Student: The target is carbon monoxide dehydrogenase from Alkalicoccus: MIHGNGKITLPGRRAAIMDQLQDPDVLKESMMGCRKLTELEKNKYQAELEIGVPGVKGVYEAVLTIEEGEYPKRCQMLVQGEGKPGSVEAAGEIKLTSRKNGETLLHYSYTASVQGTVASLGKPVLNGAAKVIINDFFKKAKKEIVKDQKENSS

The starting minibinder is: NKEKEKFEKKLVKLVLIAFINLVIFLLELDLYFAASGGKISPEEFKKFIEDFKKEQEKSAKKFKKLMKQ

Here is the predicted structure of the unmutated complex.
Amino acid sequence: MIHGNGKITLPGRRAAIMDQLQDPDVLKESMMGCRKLTELEKNKYQAELEIGVPGVKGVYEAVLTIEEGEYPKRCQMLVQGEGKPGSVEAAGEIKLTSRKNGETLLHYSYTASVQGTVASLGKPVLNGAAKVIINDFFKKAKKEIVKDQKENSS
Amino acid sequence: NKEKEKFEKKLVKLVLIAFINLVIFLLELDLYFAASGGKISPEEFKKFIEDFKKEQEKSAKKFKKLMKQ
């Protein structure tokens, strides 16, 4: 079973104008390879994904679930992907803590199970790759958040 | 306060996107690994990771749009 955890400090800021994040089209466009996204019920989505590399593509069904603890400060997440060559299940927990300087500390932890030939790469290799991918996304997302706050500072 | 709670809800969705990207990465790697007969070189693995990181940049930019909404 793949596992990891991390912490990210993000600048907190008040939003000037708020739109709702219930728009499935925005979530759909944020998901790589997503062809269809359906909200099954509150905090539960089903996605149809076409993903892969040139010449080798697969169609997968993903079910995304957010389970509440003290939402949004503490919650659990489940992402289940299934397709012909294999399946992946990832479970995560997040905790948000406010800091005195107005920053937000985001603490996350995750586990993932892989059923397929990729499991033969072994846990250390898969753990290392998972850490790279998750850290890369958070680094890029934080960079975009910081740029946005500088542009809106008046 | 309501504005802090809205910001925190957007951060929850940020983490959801991060976990989705992890699942997609693992599914894509499994597909690639299976199609390669269960054997990929270290150079191929590194390129696969770098190509995936390029796709994550698009997801991060879409997240910026979500943060403004």

Tutor: The structures here are modeled, so every effect on binding is a prediction rather than a measurement.

Student: What does Asn21→Met/Lys64→Arg do in the binder?

Tutor: The prediction is essentially unchanged, so the starting design remains the parent sequence. Met21 touches target Met32, as Asn did. Arg64 adds a salt bridge to target Glu144 but approaches the positive Lys147, which may offset it.

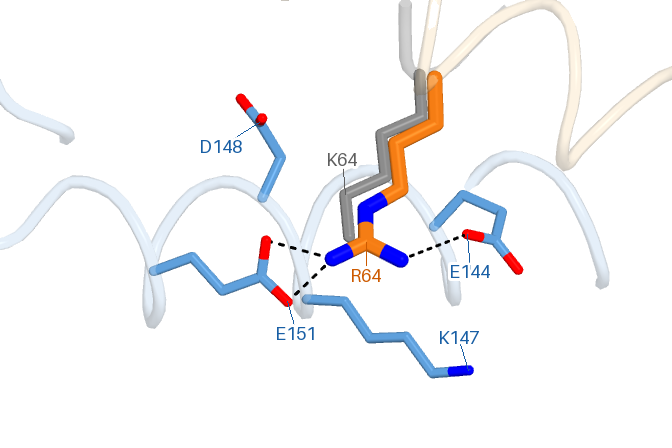
Lys64→Arg (old side chain gray, new orange) with target Glu144, Lys147, Asp148 and Glu151 (blue). Each close-up shows one of several predicted models, with close polar atoms joined by dashes; a bond that most other predictions lack is treated as absent in the text.

Student: And Lys13→Glu/Leu16→Phe/Phe19→Tyr/Phe52→Leu?

Tutor: This variant underperforms in silico. Phe16 reaches additional target residues, Leu27 and Leu64, while Glu13 and Tyr19 hydrogen-bond to the target backbone at Gln22 and Ser109, respectively. Leu52 keeps the old partners. These contacts don't explain the decline.

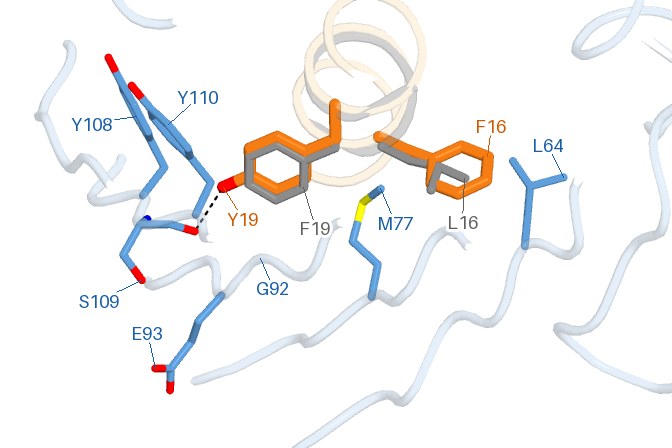
Phe19→Tyr and Leu16→Phe with target Leu64, Met77, Ser109 and Tyr110.

Student: How about Lys10→Leu/Leu27→Tyr/Leu29→Glu/Lys61→His?

Tutor: It comes out far behind in the prediction, with no reliable placement on the target. In the parent, Leu27 fits among target Ile51, Tyr60 and Val88, and Leu29 meets Val118. Crowding the first site or putting charge against the second could be responsible.

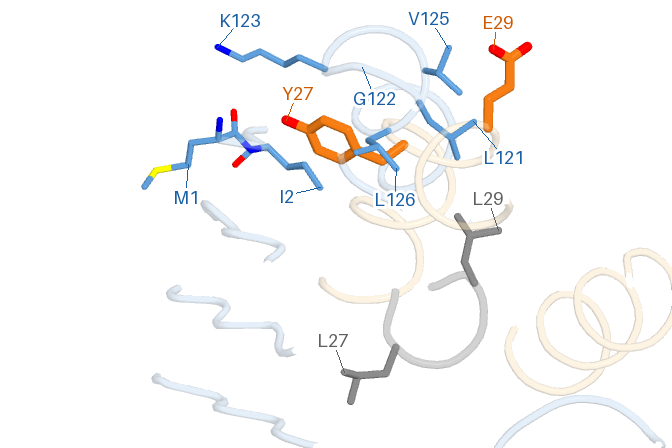
Leu27→Tyr and Leu29→Glu, overlaid on the parent's pose, with target Ile2, Leu121, Val125 and Leu126.

Student: What happens with Asn21→His/Ala34→Gln?

Tutor: The calculation favors it, and it becomes the parent sequence. His21 keeps the contact with target Met32, hydrogen-bonds to its backbone and reaches Phe137. Gln34 only grazes the target, so the histidine, a ring that can both pack and hydrogen-bond, is the likelier contributor, though it isn't tested alone.

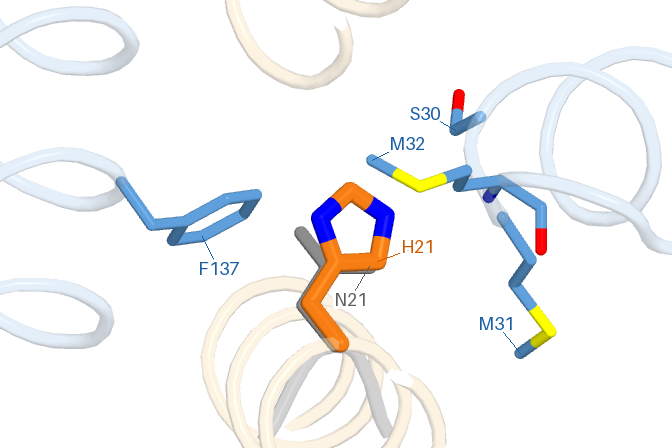
Asn21→His with target Ser30, Met31, Met32 and Phe137.

Student: What about Glu5→Gln/Phe33→Tyr/Glu57→Leu/Phe63→Leu?

Tutor: It performs about like the parent, which stays. Tyr33 adds a hydrogen bond to target Ser120, the smaller Leu63 loses target Val26, and Gln5 and Leu57 keep their positions' partners.

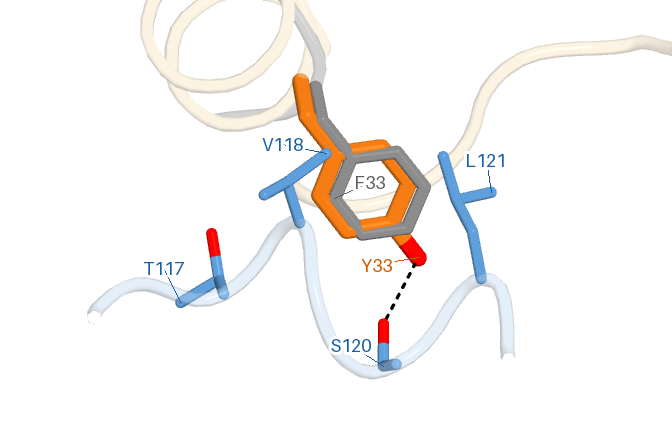
Phe33→Tyr with target Thr117, Val118, Ser120 and Leu121.

Student: And Phe7→Gln/Lys53→Phe?

Tutor: That pair is predicted to impair binding. Gln7 gives up the ring's packing against target Gly12, Arg13 and Met18. Phe53 gains target Val132 and Ile133, but binder Gln56 loses its hydrogen bond to target Asp136. Either loss could outweigh the added packing.

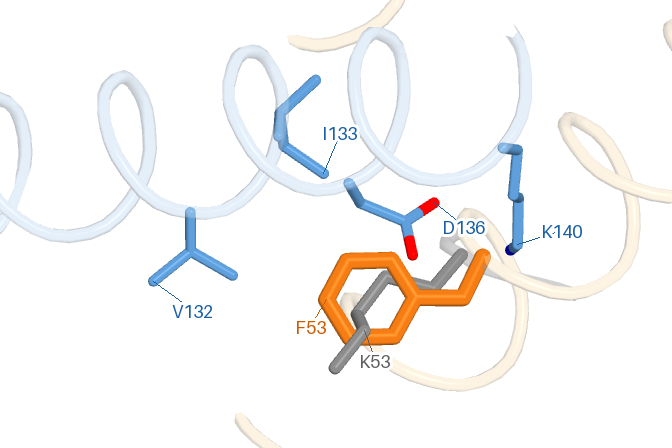
Lys53→Phe with target Val132, Ile133, Asp136 and Lys140.

Student: How does Phe19→Asn/Val23→Thr fare?

Tutor: It is disfavored by the calculation. Phe19 spans target Met77, Gly92 and Tyr110, whereas Asn reaches only Met77. Thr23 still meets target Val79 and Val88, but brings a hydroxyl to them. Polar groups probably suit this greasy surface poorly, since they shed water without finding a bonding partner.

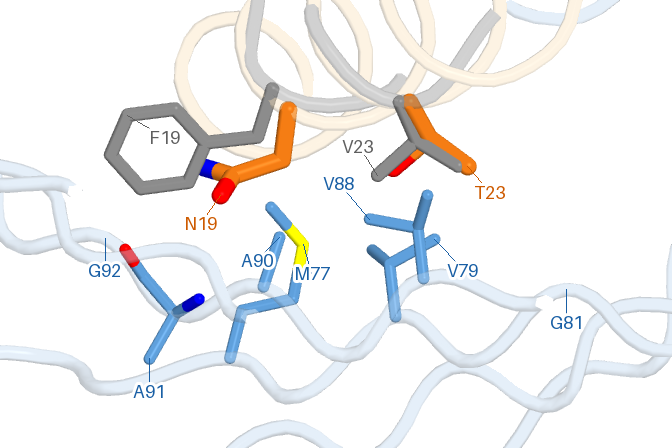
Phe19→Asn and Val23→Thr with target Met77, Val79, Val88 and Gly92.

Student: What comes of Phe7→Tyr/Lys10→Met/Asp30→Ala/Phe33→Val?

Tutor: The prediction is about level, and the parent stays. Tyr7 hydrogen-bonds to the backbone of target Pro11, and Met10 trades a salt bridge with target Asp19 for packing on Leu21. Ala30 loses the hydrogen bonds to the target backbone at Thr117 and Val118, and Val33 loses Val118 and Leu121. Gains and losses may cancel.

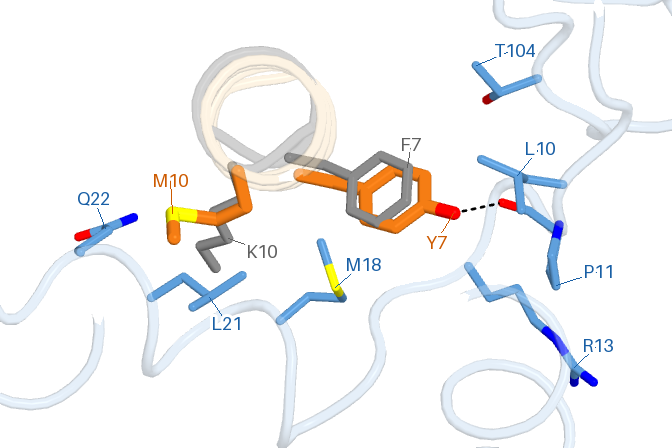
Phe7→Tyr and Lys10→Met with target Pro11, Arg13, Met18 and Leu21.

Student: And Leu11→Phe/Phe45→Tyr?

Tutor: This one comes out behind in the prediction. Phe11 leaves leucine's place among target Met18, Leu96 and Thr104 for Leu10 and Ile145, suggesting that the ring doesn't fit there. Tyr45 gains a hydrogen bond to the backbone of target Val125 but loses Ala129.

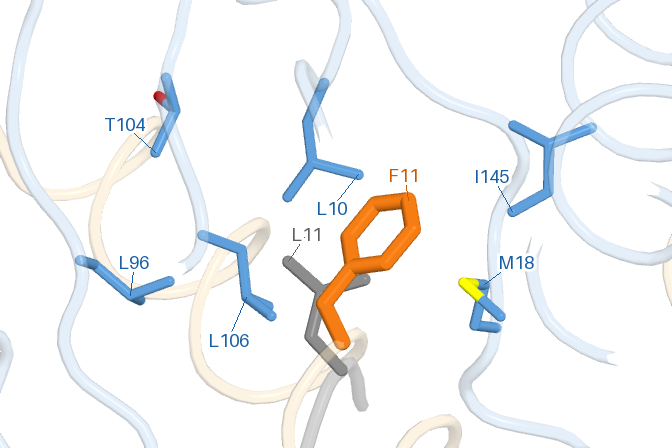
Leu11→Phe with target Leu10, Met18, Leu96, Thr104 and Ile145.

Student: What about Glu5→Met/Phe7→Tyr/Leu16→Trp/Gln34→Asn?

Tutor: It underperforms in silico. Trp16 keeps target Met77 but exchanges Met31, Tyr45 and Leu64 for other partners, and binder Val12 loses target Ile66 and Met77. The bulky indole may disturb the helix's fit. Tyr7 also shifts, and Met5 has no consistent contact, though Asn34 hydrogen-bonds to target Thr117.

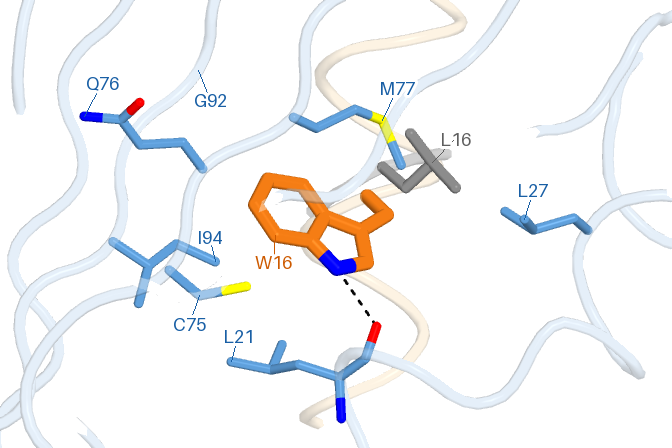
Leu16→Trp with target Leu21, Gln76, Met77 and Ile94.

Student: How does His21→Arg/Phe45→Trp do?

Tutor: It is predicted to impair binding. Arg21 only brushes target Met32, losing histidine's hydrogen bond and its contact with Phe137. Trp45 keeps target Val125 and Ala129 and adds Leu121, so the long, charged arginine is the more obvious suspect.

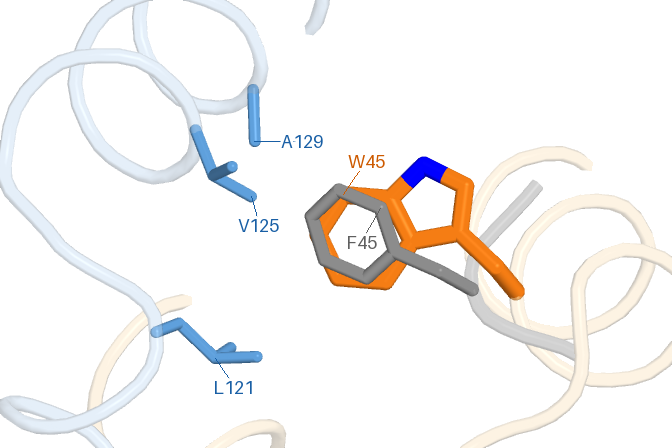
Phe45→Trp with target Leu121, Val125 and Ala129.

Student: And Glu8→Trp/Lys9→Val/Phe19→Ile/Phe63→Leu?

Tutor: The calculation disfavors it. Trp8 covers more surface but forfeits glutamate's salt bridge to target Lys73 and hydrogen bond to Ser98. Val9 no longer reaches target Tyr71 and Pro72, Ile19 loses Tyr110, and Leu63 changes partners. No single loss can be blamed.

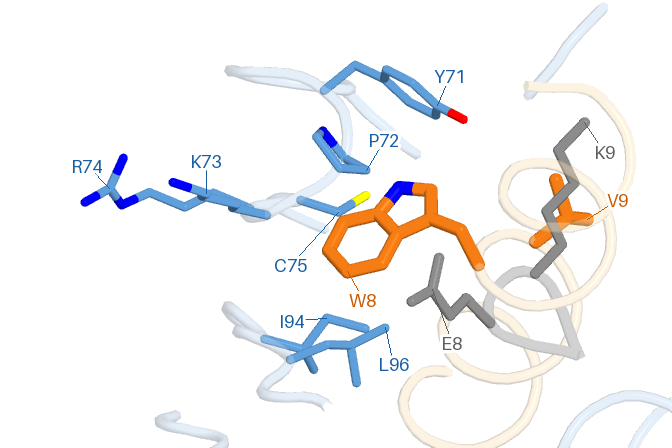
Glu8→Trp and Lys9→Val with target Tyr71, Pro72, Lys73 and Leu96.

Student: What does Ile24→Thr/Glu28→Asp/Tyr32→Leu/Phe33→Ala do?

Tutor: It falls behind the parent in the prediction. Thr24 loses target Met32 and Leu49, Asp28 loses the hydrogen bond to the backbone of target Gly52, and Ala33 keeps only Thr117. Leu32 makes no lasting contact. All these side chains shrink, probably leaving the surface less well covered.

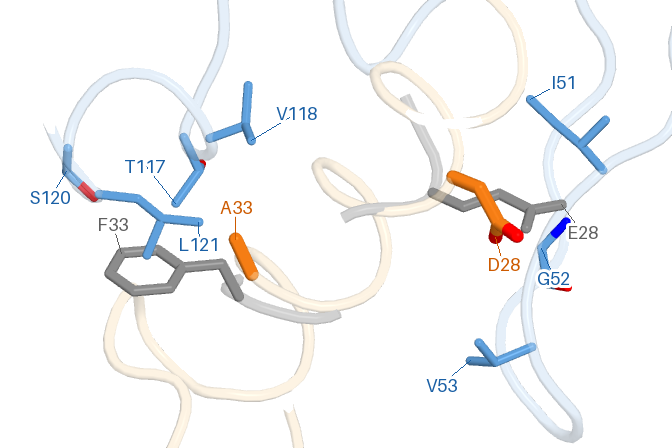
Glu28→Asp and Phe33→Ala with target Ile51, Gly52, Thr117, Val118 and Leu121.

Student: How about Leu16→Ile/Gln56→Arg?

Tutor: It underperforms by a wide margin in silico. Ile16, branched nearer the backbone, keeps target Met77 but loses Met31, Tyr45 and Leu64. Gln56 hydrogen-bonds to target Asp136 and the backbone of Ile133, whereas Arg holds no stable contact, despite the nearby acid. Shape seems to matter more than general chemical class, although the two effects can't be separated.

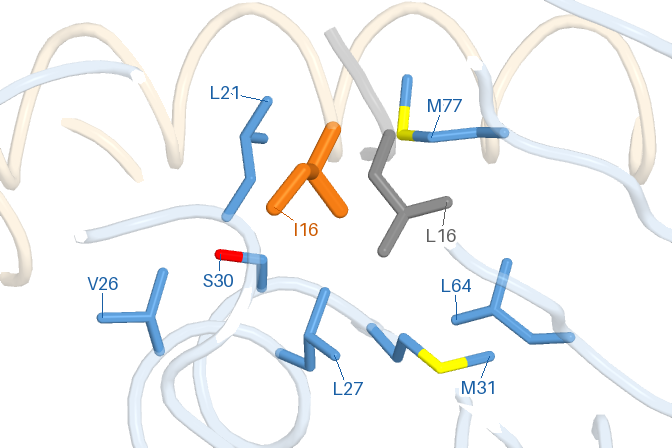
Leu16→Ile with target Leu27, Met31, Leu64 and Met77.

Student: And Glu3→Ser/Phe7→Tyr/Lys10→Met/Ala60→Ile?

Tutor: This variant outperforms in silico and becomes the parent sequence. Ile60 packs against target Phe137, Lys140 and Glu144, where alanine hardly reaches. Tyr7 again bonds to the backbone of target Pro11, Met10 lies against Met18 and Leu21, and Ser3 just skims Arg14. Tyr7 and Met10 also appear in the level variant with Ala30 and Val33, so either those two masked a benefit or the gain comes from elsewhere, plausibly Ile60. His21 loses its hydrogen bond here, so that bond appears dispensable.

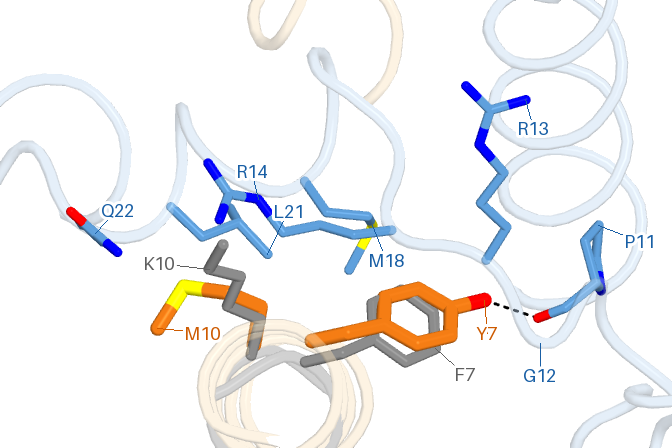
Phe7→Tyr and Lys10→Met with target Pro11, Gly12, Arg13, Arg14, Met18 and Leu21.

Student: What happens with Lys13→Phe/Ala18→Ile?

Tutor: Predicted binding hardly moves, and neither change is kept. Phe13 replaces a hydrogen bond to the backbone of target Leu21 with wider packing on Gln22, Val26 and Leu27, and Ile18 adds target Ile134. Extra contact alone doesn't ensure a gain.

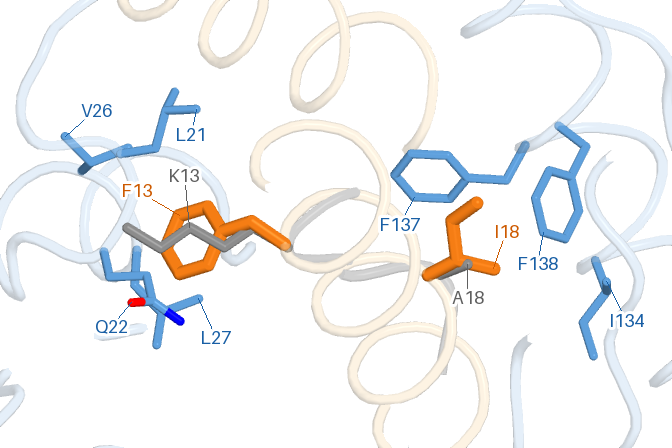
Lys13→Phe and Ala18→Ile with target Leu21, Val26, Ile134, Phe137 and Phe138.

Student: What about Leu26→Phe/Lys64→Ile?

Tutor: It comes out ahead in the prediction and becomes the parent sequence. Phe26 keeps target Ile2, Val88 and Val114 and extends to Leu126 and Ala130, apparently filling spare hydrophobic room. Ile64 rests on target Asp148, giving up a salt bridge to Glu144 but also the like-charge approach to Lys147. Both changes may contribute.

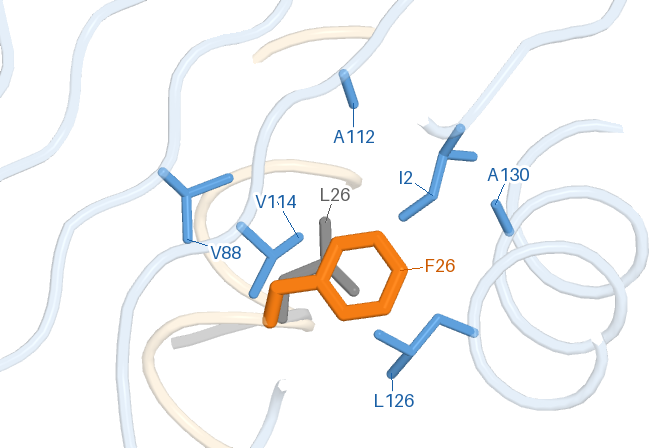
Leu26→Phe with target Ile2, Val88, Val114, Leu126 and Ala130.

Student: And Tyr7→Phe/Phe33→Ile?

Tutor: The calculation finds little difference, so the parent stays. Phe7 loses the hydrogen bond to target Pro11 but packs on Leu10, Arg14 and Ile145, while Ile33 keeps the ring's partners. Neither Tyr7's hydroxyl nor an aromatic at 33 looks essential.

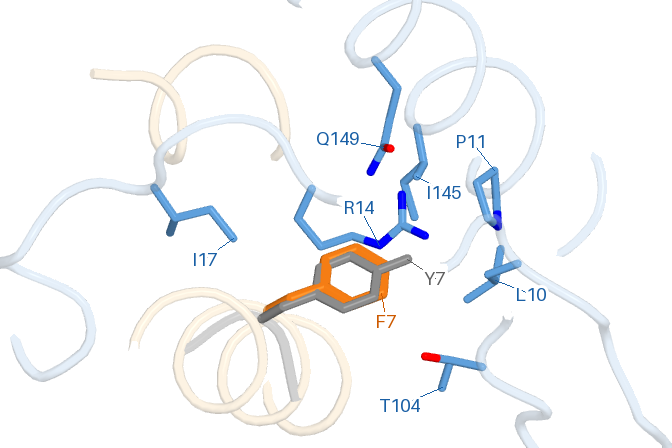
Tyr7→Phe with target Leu10, Pro11, Arg14, Ile17 and Ile145.

Student: Which design is best overall?

Tutor: The one carrying Glu3→Ser/Phe7→Tyr/Lys10→Met/Asn21→His/Leu26→Phe/Ala34→Gln/Ala60→Ile/Lys64→Ile, which far outperforms the start in silico and has a confidently predicted interface: NKSKEKYEKMLVKLVLIAFIHLVIFFLELDLYFQASGGKISPEEFKKFIEDFKKEQEKSIKKFIKLMKQ

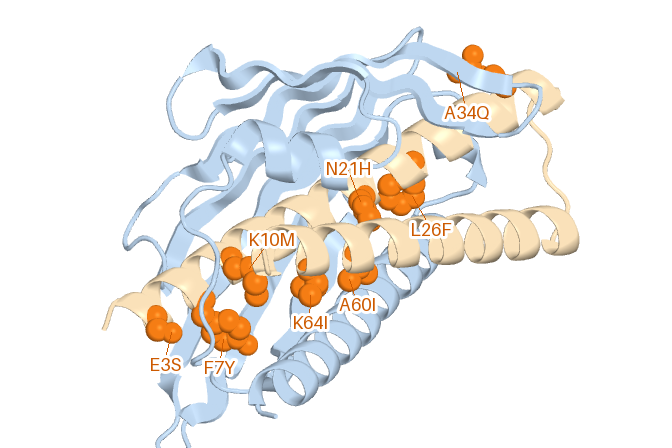
The final complex, with the target pale blue, the binder pale orange and side chains that differ from the start as orange spheres.

Student: So what does this target want from a binder?

Tutor: The predictions favor a first helix that lays well-fitted hydrophobic side chains along the target's strands and helices, though the evidence comes from combined changes. That means binder Leu11 by target Leu96, Leu16 and Phe19 by Met77, Val23 by Val79, Ile24 and Leu27 by Ile51, and Phe26 reaching Leu126. They also favor an aromatic at binder position 7 and histidine at 21, beside target Met32 and Phe137, while 33 accepts several side chains.

On the second helix, they favor binder Ile60 against target Phe137 and Lys140, with Gln56 bonding to Ile133 and Asp136. Binder Glu8, paired with target Lys73, also looks worth keeping.

They disfavor variants with extra bulk at binder positions 11, 16 or 27, a β-branched residue at 16, small polar residues at 19, 23 or 24, or arginine at 21 or 56. Added size seems to pay only where there is room, and a new hydrogen bond is no guarantee of better predicted binding.